# Designing a minibinder for an ABC transporter ATP-binding protein

The target was the ATP-binding protein of a bacterial ABC transporter.

Target sequence: MIKIVNLKKGFGRQEVLNGLNLKILNKELVAVIGRSGGGKSVLLKHLIGIVKPDHGKVLIEGVDITSVSGRELDRVREKFGVVFQEGALFDSLTVYENIAFPLREKTRLGRGEIEARVNDALEDVGLKEMGDKYPAEISGGMKRRVALARALITEPSIVLFDEPTTGLDPIISSSIHKLIKKTHRKYKFTGVIISHEIPEIFDVADKVAMLYNGTIIEFGTPEEFRNSENPYVRQFISGSLEGPIEAL

Starting binder sequence: MRRSRRDRRDERDRERERRRALRIKFAKKILKKISKDPYIDDKEEKWVIKKIKTSSLFSLLLIVLVLSSRSR

A model of the two together, with the target as the first chain:
Amino acid sequence: MIKIVNLKKGFGRQEVLNGLNLKILNKELVAVIGRSGGGKSVLLKHLIGIVKPDHGKVLIEGVDITSVSGRELDRVREKFGVVFQEGALFDSLTVYENIAFPLREKTRLGRGEIEARVNDALEDVGLKEMGDKYPAEISGGMKRRVALARALITEPSIVLFDEPTTGLDPIISSSIHKLIKKTHRKYKFTGVIISHEIPEIFDVADKVAMLYNGTIIEFGTPEEFRNSENPYVRQFISGSLEGPIEAL
Amino acid sequence: MRRSRRDRRDERDRERERRRALRIKFAKKILKKISKDPYIDDKEEKWVIKKIKTSSLFSLLLIVLVLSSRSR
């Protein structure tokens, strides 16, 4: 379970998180939506303990990560897999080596067990026999699939996704969304997806959380979002210029 | 063909050096990213630098990836 309690964070005179509350249940896949510059990246940094909040707590599976450091924080981070920025693959490593990397760093598994797990992960993301390729030899959609395999190879209890389909055409984006849903069903991780793919993300997530002015102003099912009476939510989902959100 | 004890020791030495090189590479990437991040001021930078020095290589990987975020 991820529990965020009255989380406040400012930088200089700018308040970015203003008493944010959010509870994500185990095995729940939650999409976080909201305006650019609304604090989504600051929230992600708090989830892995990169920044310290001004107030409040972040609990990861019962551990308050805002009050731990060193080896204890490393152990919490071992619960995580991450899928960020166009895959973020190491160009000097093969597909196989990119996927194997976190498993080698987290475990003492032998070469044969690592190879078996990497081959299974490649199959799970539809890239069977692609292990010898380099990132320069594969498409943008395939890079996201490799990044997902890398994130899942350690069997994390929590996976963070940052704009996993940005820069992809609609067909490829749909295939990546379907893959995220399929792998979530198989691996049963707790998930947090930052996405602006509205309404497409509603077919992927179990719940949606809308971030506005540093707090969660709506949290519910995709159906509840589609039928929301919150004028901020209605305006944001429709992309309308009319409503309480100013177009700057 | 079974490899000798010396060959296995040499592999461990190469692996240890690779891990050290990766740690330096990740530390450099993290420092570069935090210097350009609009949501990391001088106080936060000092705190992140301290975390780099005490973090596992797996933690540094996660930090590098999260700092590559373009979301705001």

All structures and binding outcomes described here came from computation, and none was measured.

## The target's phenylalanines and the binder's third helix

The first mutant was Tyr39Phe+Ile40Val+Leu61Phe. In a binder loop, Tyr39 lay against target Phe11, Val16 and Val42, while Ile40 grazed Phe11. Leu61, in the third helix, met target Phe90, Phe101 and Pro102. The mutant was predicted to bind better and became the incumbent. Phe39 kept only Phe11 and Val40 had no steady partner, but Phe61 retained all the leucine's partners and reached target Arg150. A larger ring may have filled this aromatic patch better, although no mutation was tested alone.

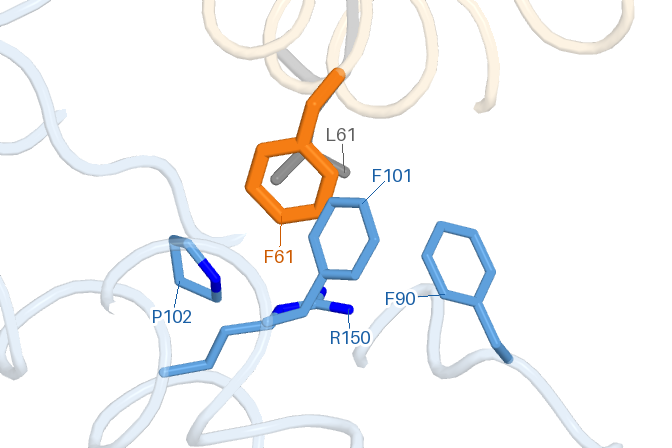
Leu61Phe beside target Phe90, Phe101, Pro102 and Arg150, with the old side chain gray, the new one orange and target residues blue. Dashes in these pictures mark polar contacts in a single prediction; the text counts only contacts that most of the models share.

Phe61Tyr+Val66Phe altered that ring and a valine that touched target Ile48 and Phe84. Predicted binding was greatly reduced. Tyr61 added a hydrogen bond to target Arg150 and Phe66 spread onto target Leu44, Lys45 and Ile50, but binder Ser69 lost its hydrogen bond to target Asp162. Crowding or a poorly accommodated hydroxyl may have outweighed the added contacts.

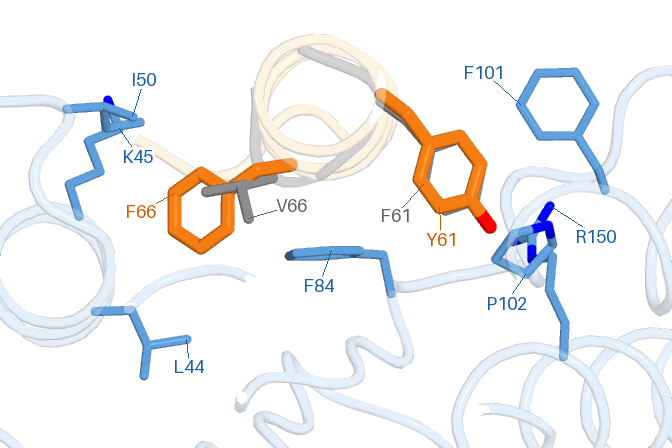
Val66Phe and Phe61Tyr with target Leu44, Lys45, Ile50, Phe84, Phe101, Pro102 and Arg150.

In Glu44Ala+Leu57Val+Ser59Leu, the second-helix glutamate had formed a salt bridge with target Lys9. Leu57 had rested on target Glu105, and Ser59 had hydrogen-bonded to target Asp74 while touching Arg77. The predicted effect was strongly negative, and no reliable bound structure emerged. Neither alanine nor leucine could supply the polar interactions they displaced, which may have contributed.

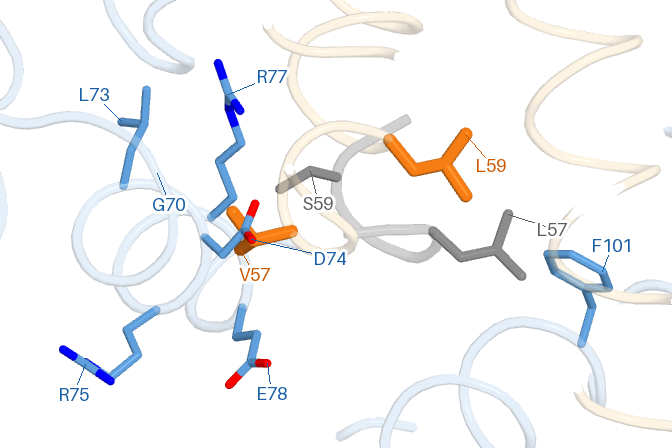
Ser59Leu and Leu57Val overlaid on the incumbent's pose, near target Asp74, Arg77, Glu78 and Phe101.

## The binder's flanking helices and loops

Arg19Leu+Phe39Ile replaced a first-helix arginine near the similarly charged target Arg108, and the ring resting on target Phe11. This mutant was predicted to bind worse. Leu19 only brushed target Glu105, and Ile39 stayed on Phe11. Relieving a possible repulsion was not enough, perhaps because arginine also complemented Glu105 or because isoleucine fitted Phe11 less well than a ring.

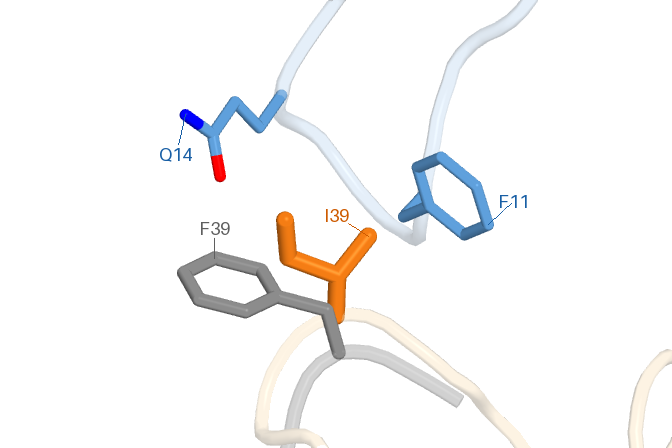
Phe39Ile beside target Phe11 and Gln14.

Next came Glu44Leu+Lys51Tyr+Val66Trp. Glu44 paired with target Lys9, Lys51 hydrogen-bonded to the backbone of target Val68, and Val66 contacted target Ile48 and Phe84. The combination was predicted to impair binding severely, leaving the binder's placement uncertain. A second large aromatic at position 66 had fared badly, suggesting limited room, though the loss of both charged side chains could also have mattered.

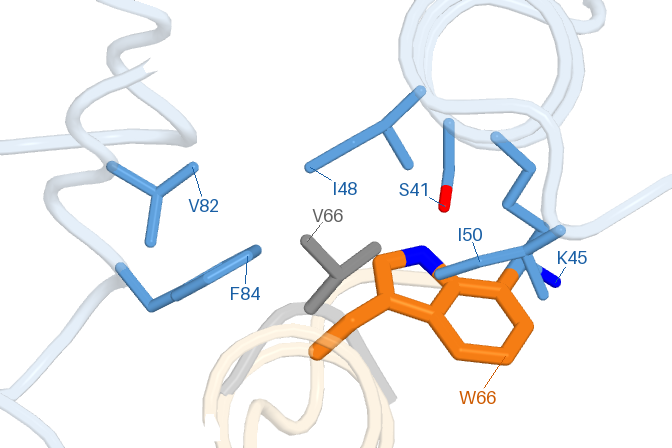
Val66Trp among target Ser41, Lys45, Ile48, Ile50, Val82 and Phe84.

Asp37Pro+Ser68Ala changed a loop residue and the end of the third helix, neither in steady contact with the target. Predicted binding was sharply reduced. The replacements made no steady contacts either, while binder Ser56 lost a hydrogen bond to target Asp74 and binder Ser59 left target Arg77. The contacts did not readily explain so large an effect; proline may have constrained the loop unfavorably.

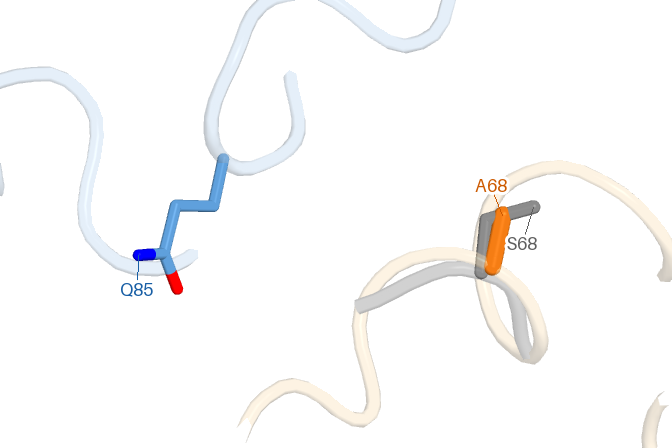
Ser68Ala near target Gln85.

Phe39Trp+Leu57Lys+Ser59Gln acted on the binder's contacts with target Phe11, Glu105 and the Asp74/Arg77 pair, respectively. It was predicted to bind far worse, and its complex could not be modelled with confidence. Glutamine can hydrogen-bond, so together with the earlier leucine this hinted that position 59 needed to be small. Both mutants, however, also replaced Leu57.

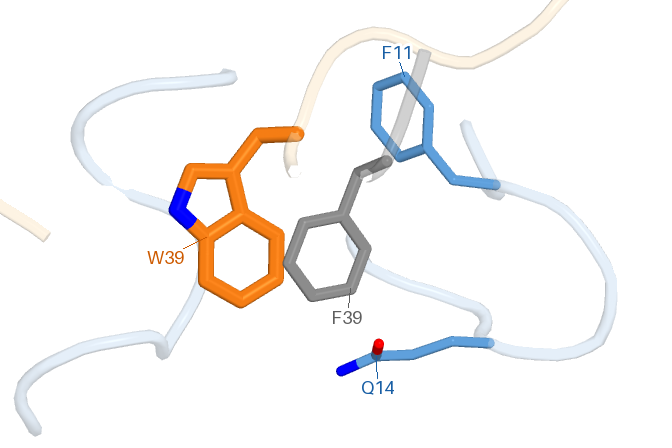
Phe39Trp superimposed on the incumbent's pose, beside target Phe11 and Gln14.

In Phe26Glu+Glu44Gln+Ile52Val, the first-helix Phe26 had packed against target Phe90 and Phe101, Glu44 had paired with target Lys9, and Ile52 had no regular partner. The predicted effect was heavily negative, with no dependable binding geometry. Placing a carboxylate against an aromatic patch was a plausible cause, since burying an unpaired charge is costly.

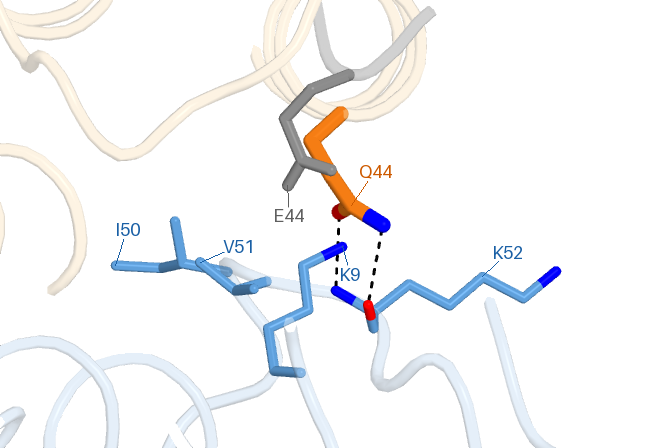
Glu44Gln with target Lys9, Ile50, Val51 and Lys52.

Glu44Gln+Arg72His also changed the partner of target Lys9, along with the terminal arginine that skimmed target Gly39. Predicted binding was essentially unchanged, and the incumbent stayed. His72 found no steady partner, but Gln44 hydrogen-bonded to the backbone of target Ile50 and Lys52 and touched Val51. These contacts may have offset the missing salt bridge. That tolerance also made Phe26Glu a likelier cause of the preceding result.

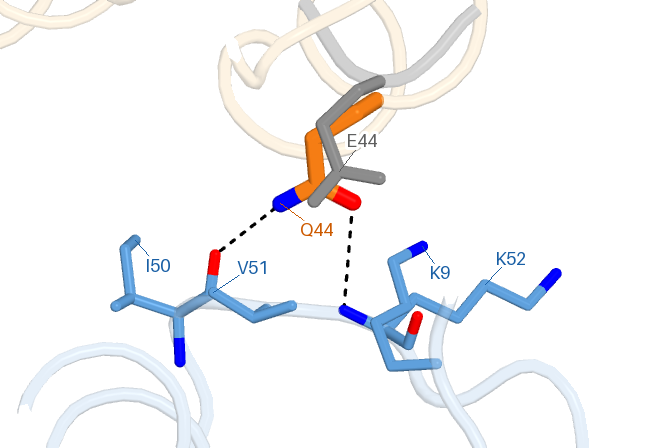
Glu44Gln alongside target Lys9, Ile50, Val51 and Lys52.

## Around target Arg77 and Phe101

Arg19Trp+Glu44Arg+Phe58Met replaced the arginine near target Arg108, the partner of target Lys9, and a third-helix ring lying on target Arg77, Glu78 and Pro102. It was predicted to impair binding greatly. The binder shifted: Trp19 reached target Phe101 and Arg104, but Arg44 had no steady contact, Met58 kept only Pro102, and binder Trp47 left target Ile50, Val51 and Lys52. Reversing the charge opposite Lys9 and removing the broad ring may both have loosened the fit.

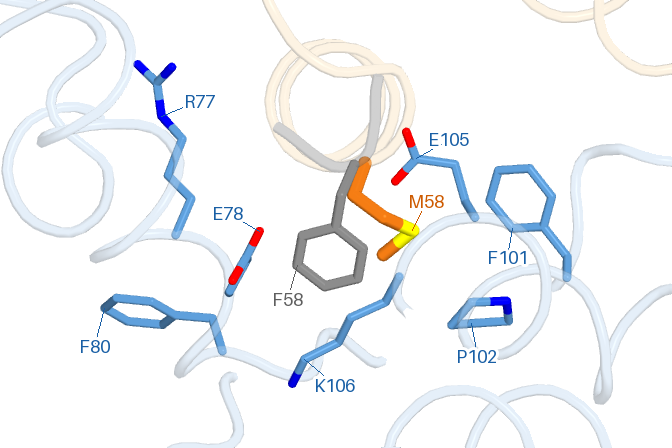
Phe58Met with target Arg77, Glu78, Phe80, Phe101, Pro102, Glu105 and Lys106.

Ile52Met+Phe61Val changed a second-helix residue with no steady target contact and the ring nestled among target Phe90, Phe101, Pro102 and Arg150. The mutant was predicted to bind much worse and yielded no trustworthy complex. Valine probably underfilled the patch and suited a helix less well, although an effect of Met52 on the binder's fold could not be excluded.

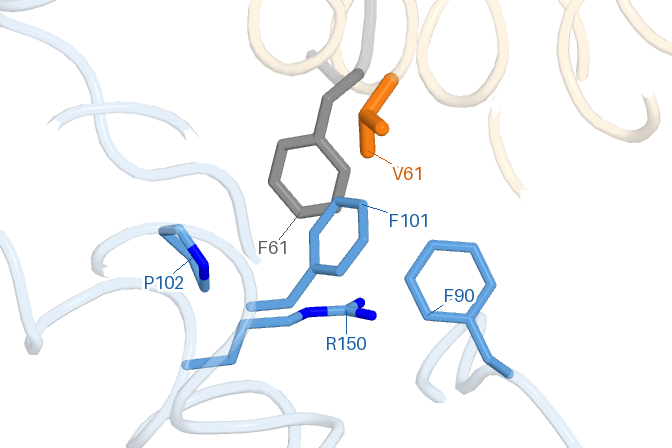
Phe61Val facing target Phe90, Phe101, Pro102 and Arg150.

Arg19Gln+Ile63Val neutralized the charge near target Arg108 and shortened a third-helix side chain resting on target Ile50. The predicted effect was negative. Gln19 scarcely reached target Glu105 and Val63 kept Ile50, while binder Phe58 and Ser59 lost contact with target Arg77. The smaller valine may have supported the helix less well, or the arginine's charge may have been useful.

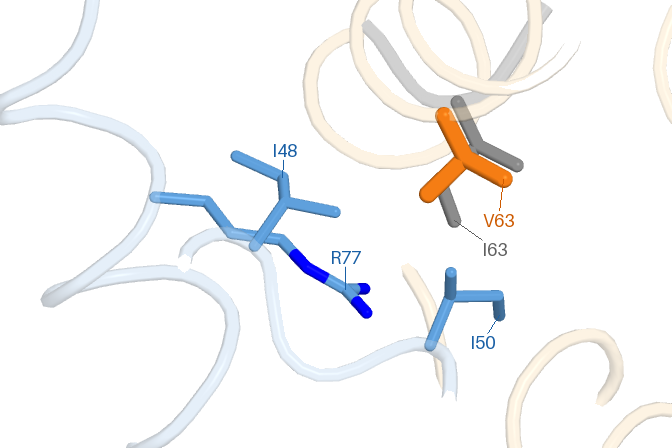
Ile63Val near target Ile48, Ile50 and Arg77.

In Arg19Trp+Leu22Met+Ser56Asp, Arg19 had sat near target Arg108, Leu22 on target Phe101, and the loop residue Ser56 had hydrogen-bonded to target Asp74 through both backbone and side chain. Predicted binding was reduced. Trp19 contacted target Phe101 and Arg104, and Met22 retained Phe101. Asp56 kept the backbone bond but lost the other, and put negative charge near target Asp74 and Glu78. Repulsion was a likely contributor, though every mutant lacking Arg19 had fared worse.

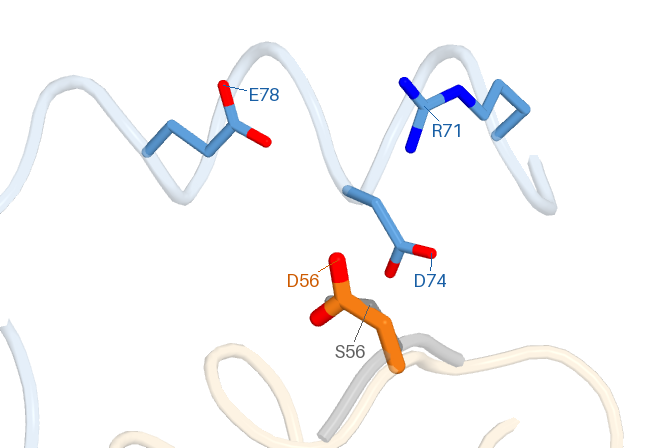
Ser56Asp beside target Arg71, Asp74 and Glu78.

## The target's Ile50 loop and neighboring surface

Trp47Glu+Lys51Gln changed neighboring turns of the second helix. Trp47 covered target Ile50, Val51 and Lys52, and Lys51 bonded to the backbone of target Val68. The pair was predicted to improve binding and became the new incumbent. Glu47 touched only Lys52, but Gln51 rested on target Ile50 and hydrogen-bonded to Arg77 and the backbone of Gly49 and Ile50. Elsewhere, binder Asp37 regained a salt bridge with target Lys45, and binder Phe39 reached target Val16 and Val42. An amide both donates and accepts hydrogen bonds, which probably suited this site, and glutamate may have complemented Lys52. Their contributions were not separated.

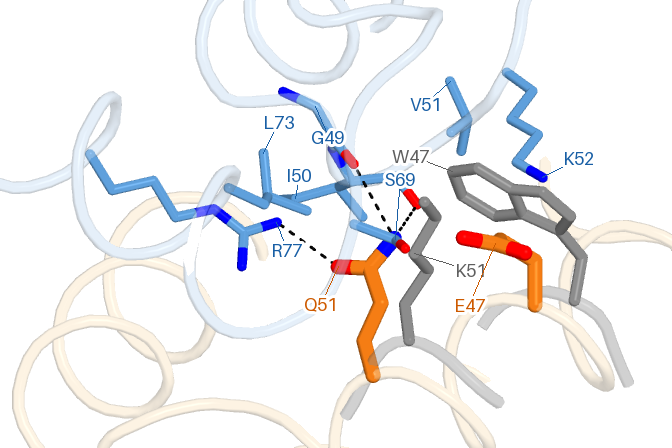
Lys51Gln and Trp47Glu with target Gly49, Ile50, Val51, Lys52 and Arg77.

Val48Ile+Ser56Asn+Val66Ile followed. Val48 glanced off target Ile50, Ser56 bonded to target Asp74, and Val66 now sat among target Leu44, Lys45, Ile48, Ile50 and Phe84. The predicted effect was about neutral, so the incumbent was kept. Ile48 of the binder settled onto Ile50, Asn56 lost the side-chain bond to Asp74, and Ile66 kept the valine's partners. Small gains and losses may have cancelled, and position 66 apparently tolerated an extra carbon.

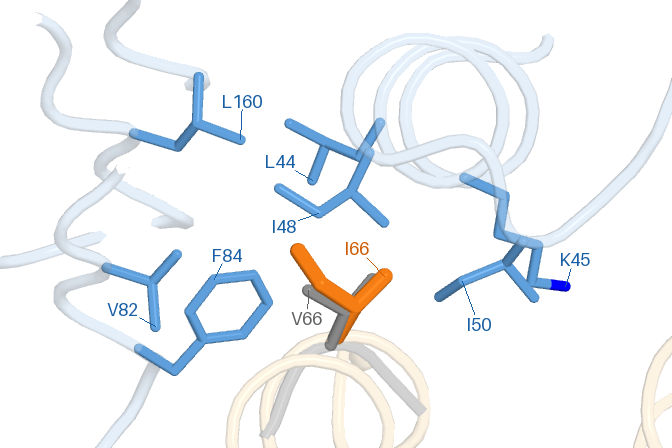
Val66Ile among target Leu44, Lys45, Ile48, Ile50, Val82 and Phe84.

Val48Lys+Leu62Phe replaced the valine at the edge of target Ile50 and a third-helix leucine lying on target Arg77 and Val82. Predicted binding was drastically reduced, with no convincing bound arrangement. Lysine may have been unwelcome beside the nonpolar Ile50, and the ring may have been too bulky.

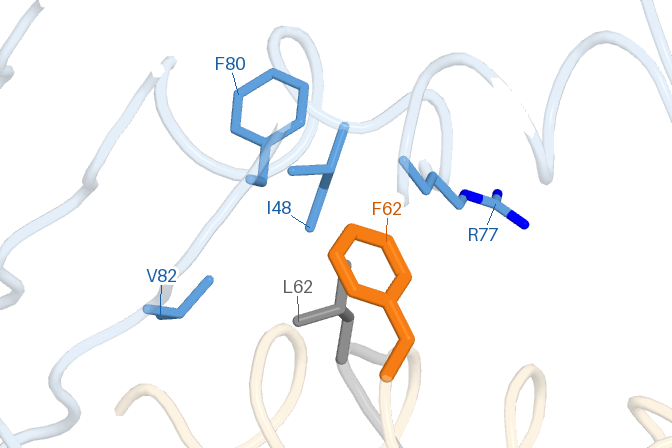
Leu62Phe with target Ile48, Arg77, Phe80 and Val82.

Glu44Gln+Leu62Phe combined that same leucine change with replacement of Glu44, which now touched target Phe11 and Val51 as well as pairing with Lys9. It was predicted to bind worse. Gln44 kept Lys9 and Phe11 but lost Val51 and the salt bridge, without forming its earlier backbone bonds. Phe62 added target Phe80, while binder Gln51 stopped packing on target Ile50 and binder Val66 left target Leu44. The ring may have displaced its neighbors, though Gln44 could also have cost more in this incumbent.

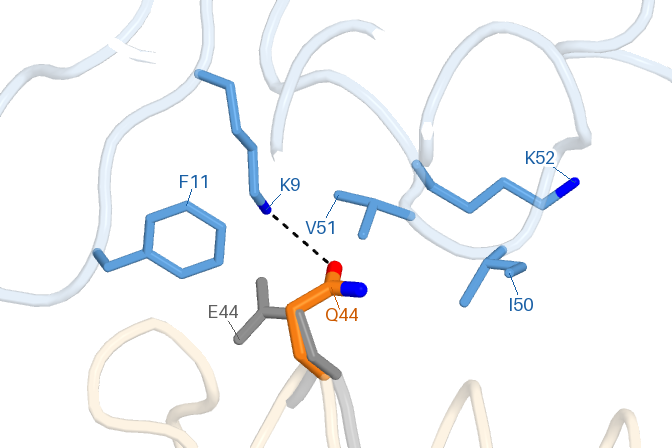
Glu44Gln near target Lys9, Phe11, Ile50, Val51 and Lys52.

## What the target wants from a binder

The best design carried Tyr39Phe+Ile40Val+Trp47Glu+Lys51Gln+Leu61Phe. It was predicted to bind far better than the starting binder, with a confidently modelled interface.

Final binder sequence: MRRSRRDRRDERDRERERRRALRIKFAKKILKKISKDPFVDDKEEKEVIKQIKTSSLFSLFLIVLVLSSRSR

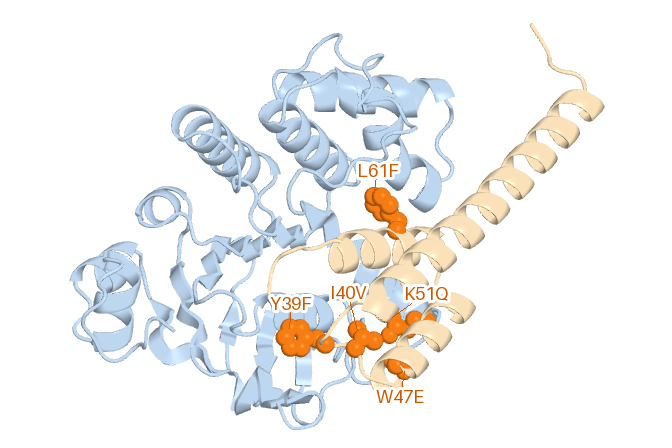
The final complex, with the target pale blue, the binder pale orange and side chains differing from the start as orange spheres.

The predictions favored a closely fitted hydrophobic core, although mutations always came in groups and individual preferences remain inferences. Binder Phe61 and Phe26 covered target Phe90 and Phe101, with binder Phe58 on target Pro102. Aliphatic side chains suited the adjoining surface: binder Leu62 on target Val82, binder Ile63 on target Ile50, and valine or isoleucine at position 66 between target Ile48 and Phe84.

Around this core, the predictions favored Gln51 against the target's Ile50 loop and Arg77, accompanied by Glu47 near target Lys52, and small polar residues at 56 and 59 facing target Asp74. The best design also kept Phe39 on target Phe11, and paired binder Arg19, Asp37 and Glu44 with target Glu105, Lys45 and Lys9, respectively.

The predictions disfavored mutants with aromatics at binder positions 62 or 66, valine or tyrosine at 61, larger residues at 59, proline at 37, or charge at 26 or 48. The same held for like charges facing target Asp74 or Lys9. Added contacts alone did not ensure better predicted binding; size and chemistry appeared to matter more.